# Antibody Fv substitutions against a BPSL0067 family protein

The target was a BPSL0067 family protein from Polyangiaceae: MAYIARTPEVHEGKWVGESKECVAFVKHAAHAPWTRAWKKGERVVGNLSIQAGTAIACGWDAHGNYPSNPTGNHAAIYIGQVGDQIEVWDQSRDMPVARRTKFHKEDRAYHVIE

The starting Fv, with its heavy (H:) and light (L:) chains each numbered sequentially, was: VH: QVQLQESGPGLVKPSETLSLTCTVSGFSISIYSVHWVRQAPGKGLEWLGVIYSSGHANYNTPFTSRLTISVDTSKNQFSLKLSSVTAADTAVYYCARDFFLSFDHWGQGTLVTVSS VL: EIVLTQSPDFQSVTPKEKVTITCRASQSVDIDLHWYQQKPDQSPKLLIKHASTLVSGIPSRFSGSGSGTDFTLTINSLEAEDAATYYCQQSNTSPWTFGQGTKLEIK

Predicted complex (target, then binder):
Amino acid sequence: MAYIARTPEVHEGKWVGESKECVAFVKHAAHAPWTRAWKKGERVVGNLSIQAGTAIACGWDAHGNYPSNPTGNHAAIYIGQVGDQIEVWDQSRDMPVARRTKFHKEDRAYHVIE
Amino acid sequence: QVQLQESGPGLVKPSETLSLTCTVSGFSISIYSVHWVRQAPGKGLEWLGVIYSSGHANYNTPFTSRLTISVDTSKNQFSLKLSSVTAADTAVYYCARDFFLSFDHWGQGTLVTVSS
Amino acid sequence: EIVLTQSPDFQSVTPKEKVTITCRASQSVDIDLHWYQQKPDQSPKLLIKHASTLVSGIPSRFSGSGSGTDFTLTINSLEAEDAATYYCQQSNTSPWTFGQGTKLEIK
């Protein structure tokens, strides 16, 4: 069961959630649970049936759990994709909520958060 | 076929409100957003803002008090109103379609001159 | 606000030569950097999207590279019709911003 943000655009230009981190935005906007409860869903790149607003993340371990990696983790709200490029809404410490492009990398593939 | 066309008066007096319309066709404005961009004579491009189909708008910081962007989905039209204009607002005004974070189609632009 | 600084501001170039234009962002824009060509009295025309993706219908002599803060537009063998002003633009962070432009002229 995926987590869906209905109107992510209303947060544009602001940091939202309990912190400025990417996970805080996804939990706030899509009502996703704590990352310890996240399970790795379907691969994003190549799957054009994923609904806009779907919460997605990269940084999964080999068992399909979402670990606290020191680097390489990211969570965002899906918009769409073109080739190896994924359009998202996200936030980070230095950047408030905005539309951004993420580049697919096979060793850090994005999957639906379930 | 994607088309965008700006229209409005070419001359506006100082302190008055500049009002423009962008009429679009060939794509769904419920899916793709249109932005406004301007270019003062001999100068570079300046992003003004965007409105999403939800009615949420985002404006470039200097314009937040003077700029209103709106959409009429039944007419495939976007509108721009810029109040309290000065000579610094003289520019060619463009509307442009946002396709995956880039402007893949632009209107031909309309020159607005602010002069007494 | 993310400032995009292009280099050079102006360049006079001989046909058939390679041209390189750079765009530096004041902070990372990831790959959300796009290049436009604008000829006098015309609307901008999208050339390269997402740093390196050539837009359909644009000649293959144009290419783009970079990520993060440093980006390059390359015209591999300049043609007379390439005389124009070139702009980079970021869509990573609102407000969206453009570089100041690079004007290319033919010698």

All structures and all shifts in binding described here came from computation, and none was checked by experiment.

## Candidate 1: H:Y52→F and L:Q27→H

In CDR-H2, H:Y52 lay against target E9 and W89 and hydrogen-bonded to target E12. L:Q27, in CDR-L1, only grazed target M95. With both replaced, predicted binding was weaker, and the starting design was kept.

Neither new side chain could be placed reliably. Phenylalanine lacks the tyrosine hydroxyl, so losing the bond to E12 was a plausible cost, but the two substitutions were not separated.

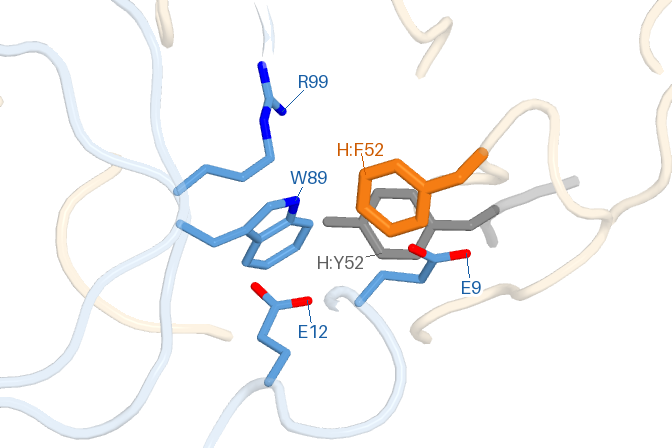
H:Y52→F, with the old side chain in gray, the new one in orange, and target E9, E12, W89 and R99 in blue. Dashes in these pictures mark polar contacts in a single prediction; the text follows the consensus of the predictions, so the two can differ.

## Candidate 2: L:D32→S and L:S94→T

L:D32 in CDR-L1 made hydrogen bonds to target T101, including its backbone, while L:S94 in CDR-L3 hardly reached target E12. Predicted affinity increased greatly, and this became the best design so far.

L:T94 now rested against E12, probably helped by its extra methyl group. L:S32 had no lasting contact with the target, and L:H50 stopped packing against target Q85. The aspartate may have cost more to desolvate than its hydrogen bonds repaid, though either substitution could have supplied most of the gain.

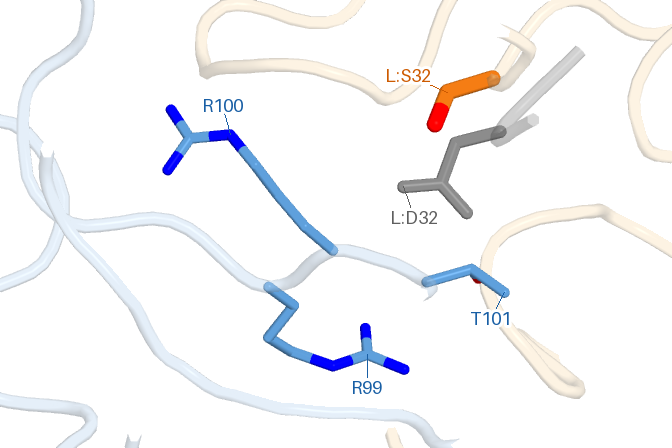
L:D32→S beside target R99, R100 and T101.

## Candidate 3: L:H50→T and L:N92→Q

L:H50 in CDR-L2 hydrogen-bonded to target T101, and L:N92 in CDR-L3 bonded through its backbone to target R100. The candidate came out ahead in the prediction, and both substitutions were carried forward.

L:Q92 kept the backbone bond and added packing against target M95, whereas L:T50 only brushed target Q85 and T101. The longer reach of glutamine was the more obvious explanation, although this pair alone could not establish it.

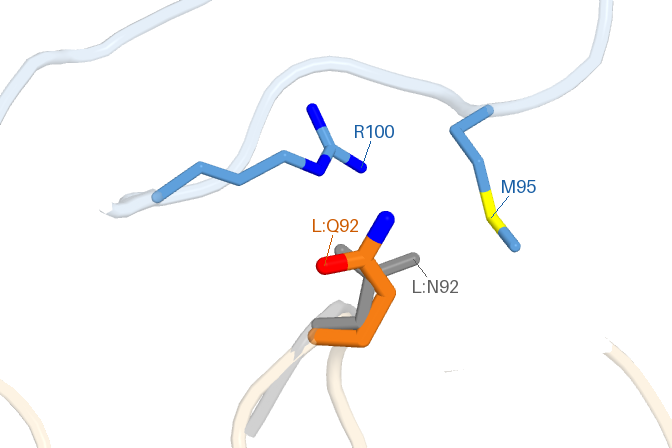
L:N92→Q with target M95 and R100.

## Candidate 4: H:F100→H and L:T94→H

The ring of H:F100 in CDR-H3 covered target G80, Q81, V82 and E87, all on strands, and L:T94 leaned on target E12. Computed binding went down sharply, so neither histidine was kept.

H:H100 still met G80 and V82 and formed a hydrogen bond to E87. L:H94 both packed against E12 and bonded to it, and L:T50 engaged target Q85. However, packing was lost between H:Y52 and E12 and between L:T93 and target M95. The added polar contacts apparently did not make up for a smaller, less hydrophobic ring and a looser fit elsewhere.

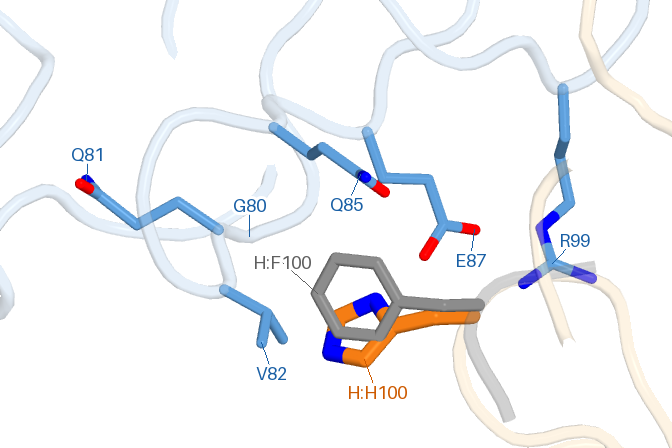
H:F100→H among target G80, Q81, V82, Q85, E87 and R99.

## Candidate 5: H:H56→Y and L:T50→H

H:H56 in CDR-H2 sat against the helical target residues E9 and V10 and hydrogen-bonded to the E9 backbone. L:T50 had only marginal contact with target Q85 and T101. Predicted affinity was essentially unchanged, and the best design so far remained candidate 3.

H:Y56 preserved the packing without the backbone bond, while the restored L:H50 bonded to T101 and packed against it. Either both substitutions mattered little, or their effects cancelled.

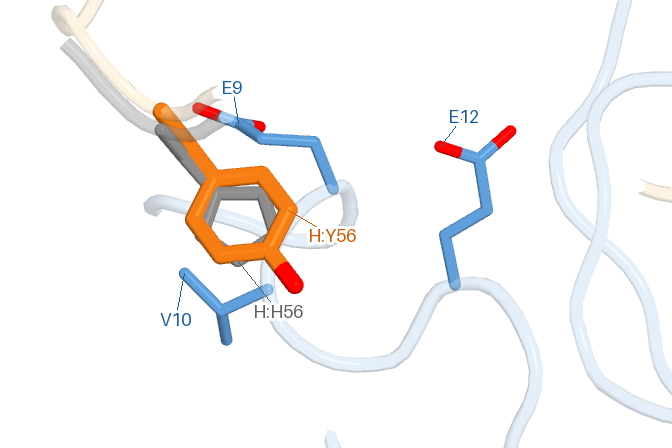
H:H56→Y next to target E9, V10 and E12.

## Candidate 6: H:F100→I

This single substitution replaced the phenylalanine spanning target G80, Q81, V82 and E87. It was predicted to destabilize the complex severely and was dropped.

H:I100 reached only V82. Since isoleucine is also strongly hydrophobic, greasiness alone seemed insufficient here. A broad, flat ring probably suited the strand surface around the glycine better than a short, branched side chain did.

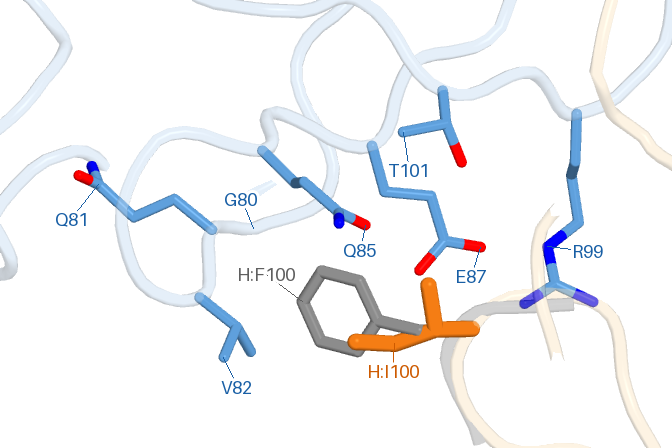
H:F100→I with target G80, Q81, V82, E87 and their neighbors.

## Candidate 7: H:L101→K and L:I31→L

H:L101 in CDR-H3 nestled against target E87, R99 and R100, and L:I31 in CDR-L1 touched target F103. The pair came out far behind in the prediction and was not retained.

H:K101 stayed against both arginines and bonded to the R99 backbone, but no longer packed against E87. L:L31 kept the F103 contact, and H:F99 gained one with target V82. Meanwhile H:Y52 lost packing with target E12 and R99, and L:Q92 lost its bond to R100. A positive charge beside arginines was a likely liability, though a cost from L:L31 could not be excluded.

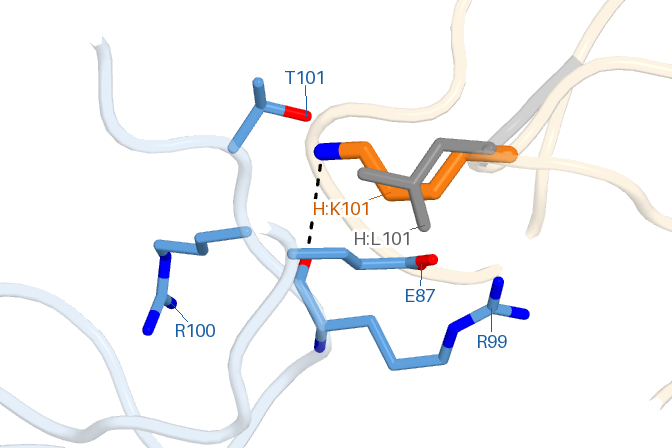
H:L101→K amid target E87, R99, R100 and T101.

## Candidate 8: L:T50→H and L:T93→K

L:T50 skimmed target Q85 and T101, while L:T93 in CDR-L3 lay against target M95. Predicted affinity decreased, and both threonines stayed.

This time L:H50 made only glancing contact. L:K93 packed against target P96 in place of M95, the L:Q92 bond to target R100 disappeared, and H:Y52 lost its packing with target E12. The long lysine may have shifted CDR-L3, but it was not tested alone.

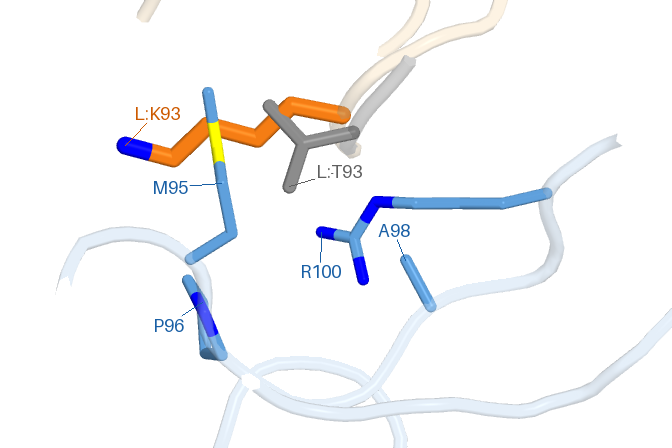
L:T93→K near target M95, P96, A98 and R100.

## Candidate 9: H:L101→N and L:S91→R

Both positions bordered target R99. H:L101 packed against it and against target E87 and R100, whereas L:S91 in CDR-L3 scarcely met it. Predicted binding was much weaker, and the candidate was set aside.

H:N101 traded the leucine's packing for hydrogen bonds, from its own backbone to E87 and to the backbone of R99. L:R91 made little contact. Although H:F100 picked up target I86, R99 lost its salt bridge with H:D98 and its packing with H:Y52. Removing nonpolar surface while adding a nearby positive charge probably spoiled the site that held this arginine.

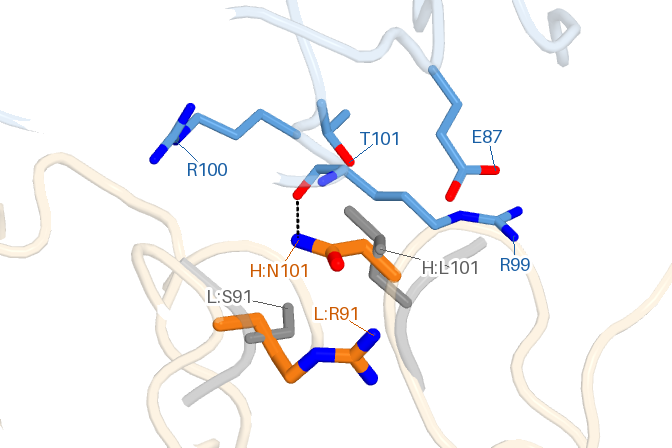
H:L101→N and L:S91→R with target E87, R99, R100 and T101.

## Candidate 10: H:V50→F

H:V50 in CDR-H2 was only just in contact with target E12. With phenylalanine there, computed binding went down, so the valine was retained.

The ring merely grazed E12 and target R99. H:Y52 lost packing with both, and H:N58 lost packing with E12. New hydrogen bonds appeared from H:Y52 to R99 and from L:T50 and L:T53 to target Q85, but evidently did not compensate. The extra bulk seemed to displace useful neighbors while contributing little itself.

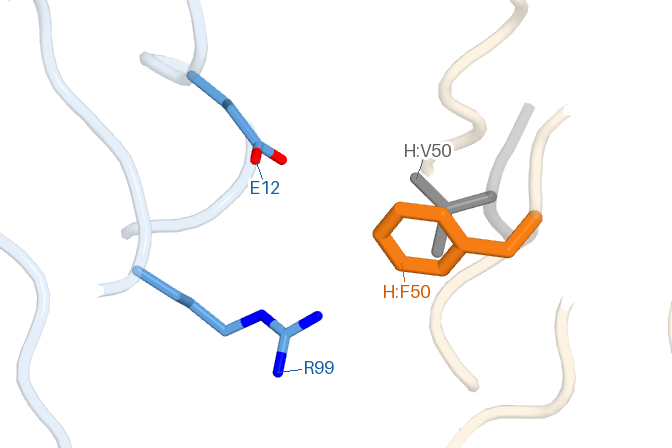
H:V50→F alongside target E12 and R99.

## Candidate 11: H:H56→Y

Here the histidine that packed against target E9 and V10 and bonded to the E9 backbone was replaced on its own. The prediction came out about level with the best design so far, which stayed in place.

Tyrosine again kept the packing and gave up the hydrogen bond, suggesting that either ring could serve. Set beside candidate 5, this also implied that L:T50→H was close to neutral. That pointed indirectly to L:Q92 for the gain in candidate 3 and to L:K93 for the loss in candidate 8.

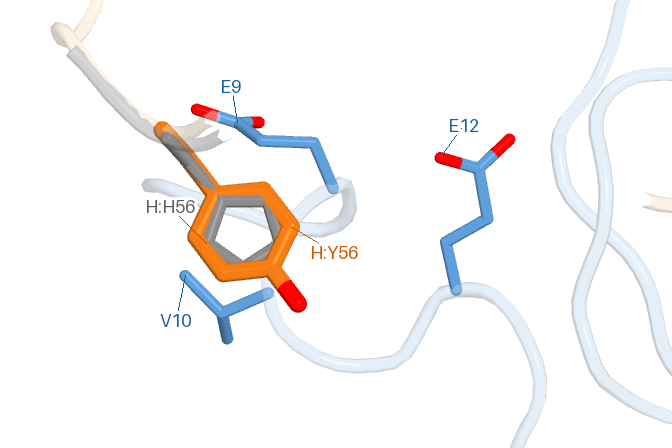
H:H56→Y shown with target E9, V10 and E12.

## Candidate 12: H:Y52→W and H:N58→H

These CDR-H2 residues both hydrogen-bonded to target E12 and packed against it, and H:Y52 also contacted target E9, W89 and R99. Predicted affinity decreased steeply, and neither substitution went forward.

The modelled positions were too uncertain to read contacts from. Changing both partners of E12 may have broken up a closely fitted polar site. That would agree with candidate 1, though H:Y52 was never changed alone.

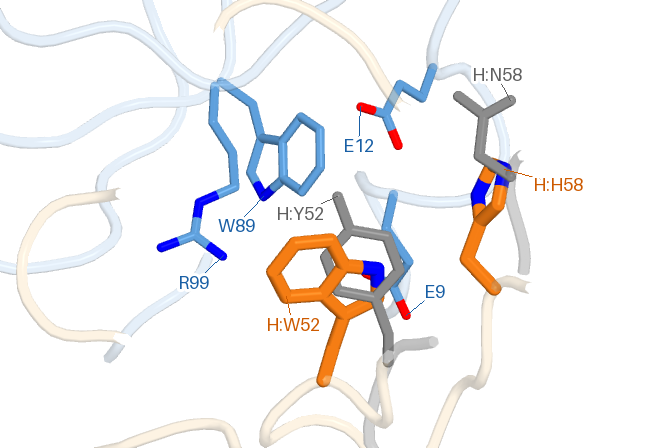
H:Y52→W and H:N58→H with target E9, E12, W89 and R99.

## Candidate 13: L:S91→W and L:T94→Y

In CDR-L3, L:S91 lay at the fringe of target R99, and L:T94 rested on target E12. Together the substitutions were predicted to destabilize the complex greatly, and they were discarded.

No dependable arrangement emerged for either ring, so contacts could not explain the result. Crowding was a reasonable guess, because both replacements were much larger than the originals.

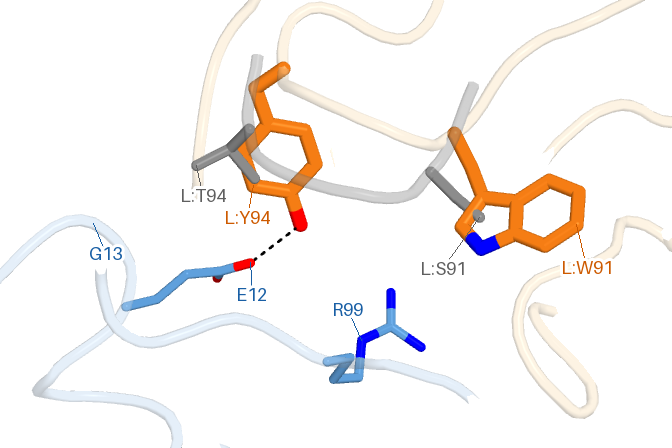
L:S91→W and L:T94→Y near target E12, G13 and R99.

## Candidate 14: H:L101→R and L:Q92→W

H:L101 contacted target E87, R99 and R100, while L:Q92 lay against target M95 and bonded through its backbone to R100. Computed binding went far down, leaving the best design so far unchanged.

Locally, much looked attractive. H:R101 kept the packing, formed a salt bridge with E87 and bonded to target T101, and L:W92 added packing with R100 to the existing contacts. But H:R101 also brought its charge close to R99, H:Y52 lost packing with R99 and target E12, and H:N58 lost packing with E12. Repulsion or added bulk probably outweighed the new interactions.

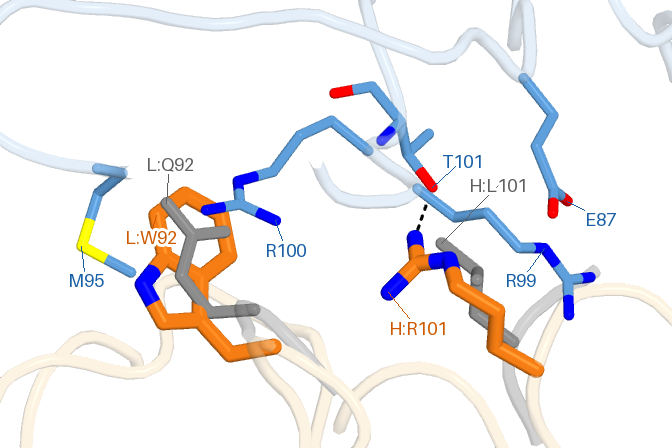
H:L101→R and L:Q92→W among target E87, M95, R99, R100 and T101.

## Candidate 15: H:S33→I

H:S33 in CDR-H1 made only faint contact with target R99. Predicted binding was stronger with isoleucine, and the substitution was kept.

H:I33 packed against R99, and H:F99 gained contact with target V82, with no accompanying losses. Arginine offers a methylene chain and a flat guanidinium face, so a nonpolar neighbor could plausibly fill space beside it without competing with its salt bridge to H:D98.

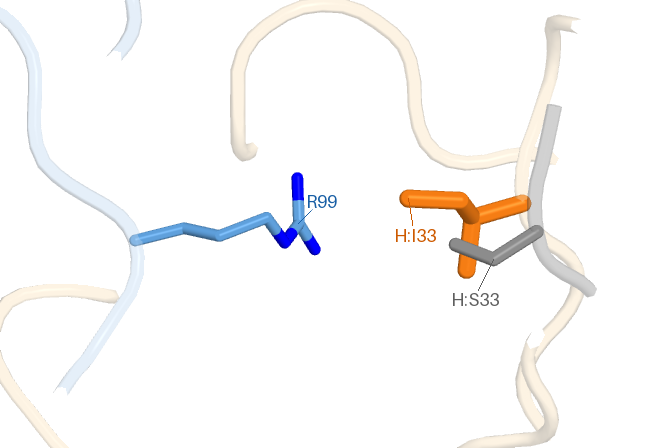
H:S33→I beside target R99.

## The design with H:S33→I, L:D32→S, L:H50→T, L:N92→Q and L:S94→T

Candidate 15 was the best overall, with a confidently modelled interface and much stronger predicted binding than the start. Its sequence was: VH: QVQLQESGPGLVKPSETLSLTCTVSGFSISIYIVHWVRQAPGKGLEWLGVIYSSGHANYNTPFTSRLTISVDTSKNQFSLKLSSVTAADTAVYYCARDFFLSFDHWGQGTLVTVSS VL: EIVLTQSPDFQSVTPKEKVTITCRASQSVDISLHWYQQKPDQSPKLLIKTASTLVSGIPSRFSGSGSGTDFTLTINSLEAEDAATYYCQQSQTTPWTFGQGTKLEIK

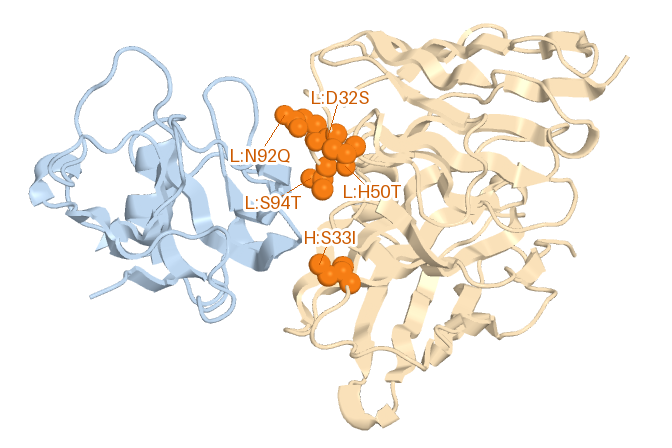
The whole final complex, with the target in pale blue, the binder in pale orange, and side chains that differ from the start as orange spheres.

## What the predictions favored for this target

On the target's strands, the predictions favored well-fitted nonpolar side chains. The clearest cases were phenylalanine at H:100, over target Q81, V82 and E87, and isoleucine at H:33, against target R99. That arginine was also held by the acidic H:D98 and by H:L101. Every candidate with a charged or polar replacement for this leucine fell far behind, although each carried a second substitution.

Around target E9, V10 and E12, the favored arrangement combined rings with hydrogen-bonding groups: H:Y52, H:S54, H:N58, and either histidine or tyrosine at H:56. In the light chain, the predictions favored a small, neutral L:S32 together with L:T94 against target E12, plus L:Q92 and L:T93 against target M95. L:I31 covered target F103, and L:50 appeared to accept threonine or histidine.

The predictions argued against positive charge near target R99, against bulk at H:50 and probably at L:91 and L:94, and against trading CDR-H3 packing for polar contacts. Several candidates gained hydrogen bonds or even a salt bridge and still lost predicted affinity, while their existing packing around target E12 or R99 came apart.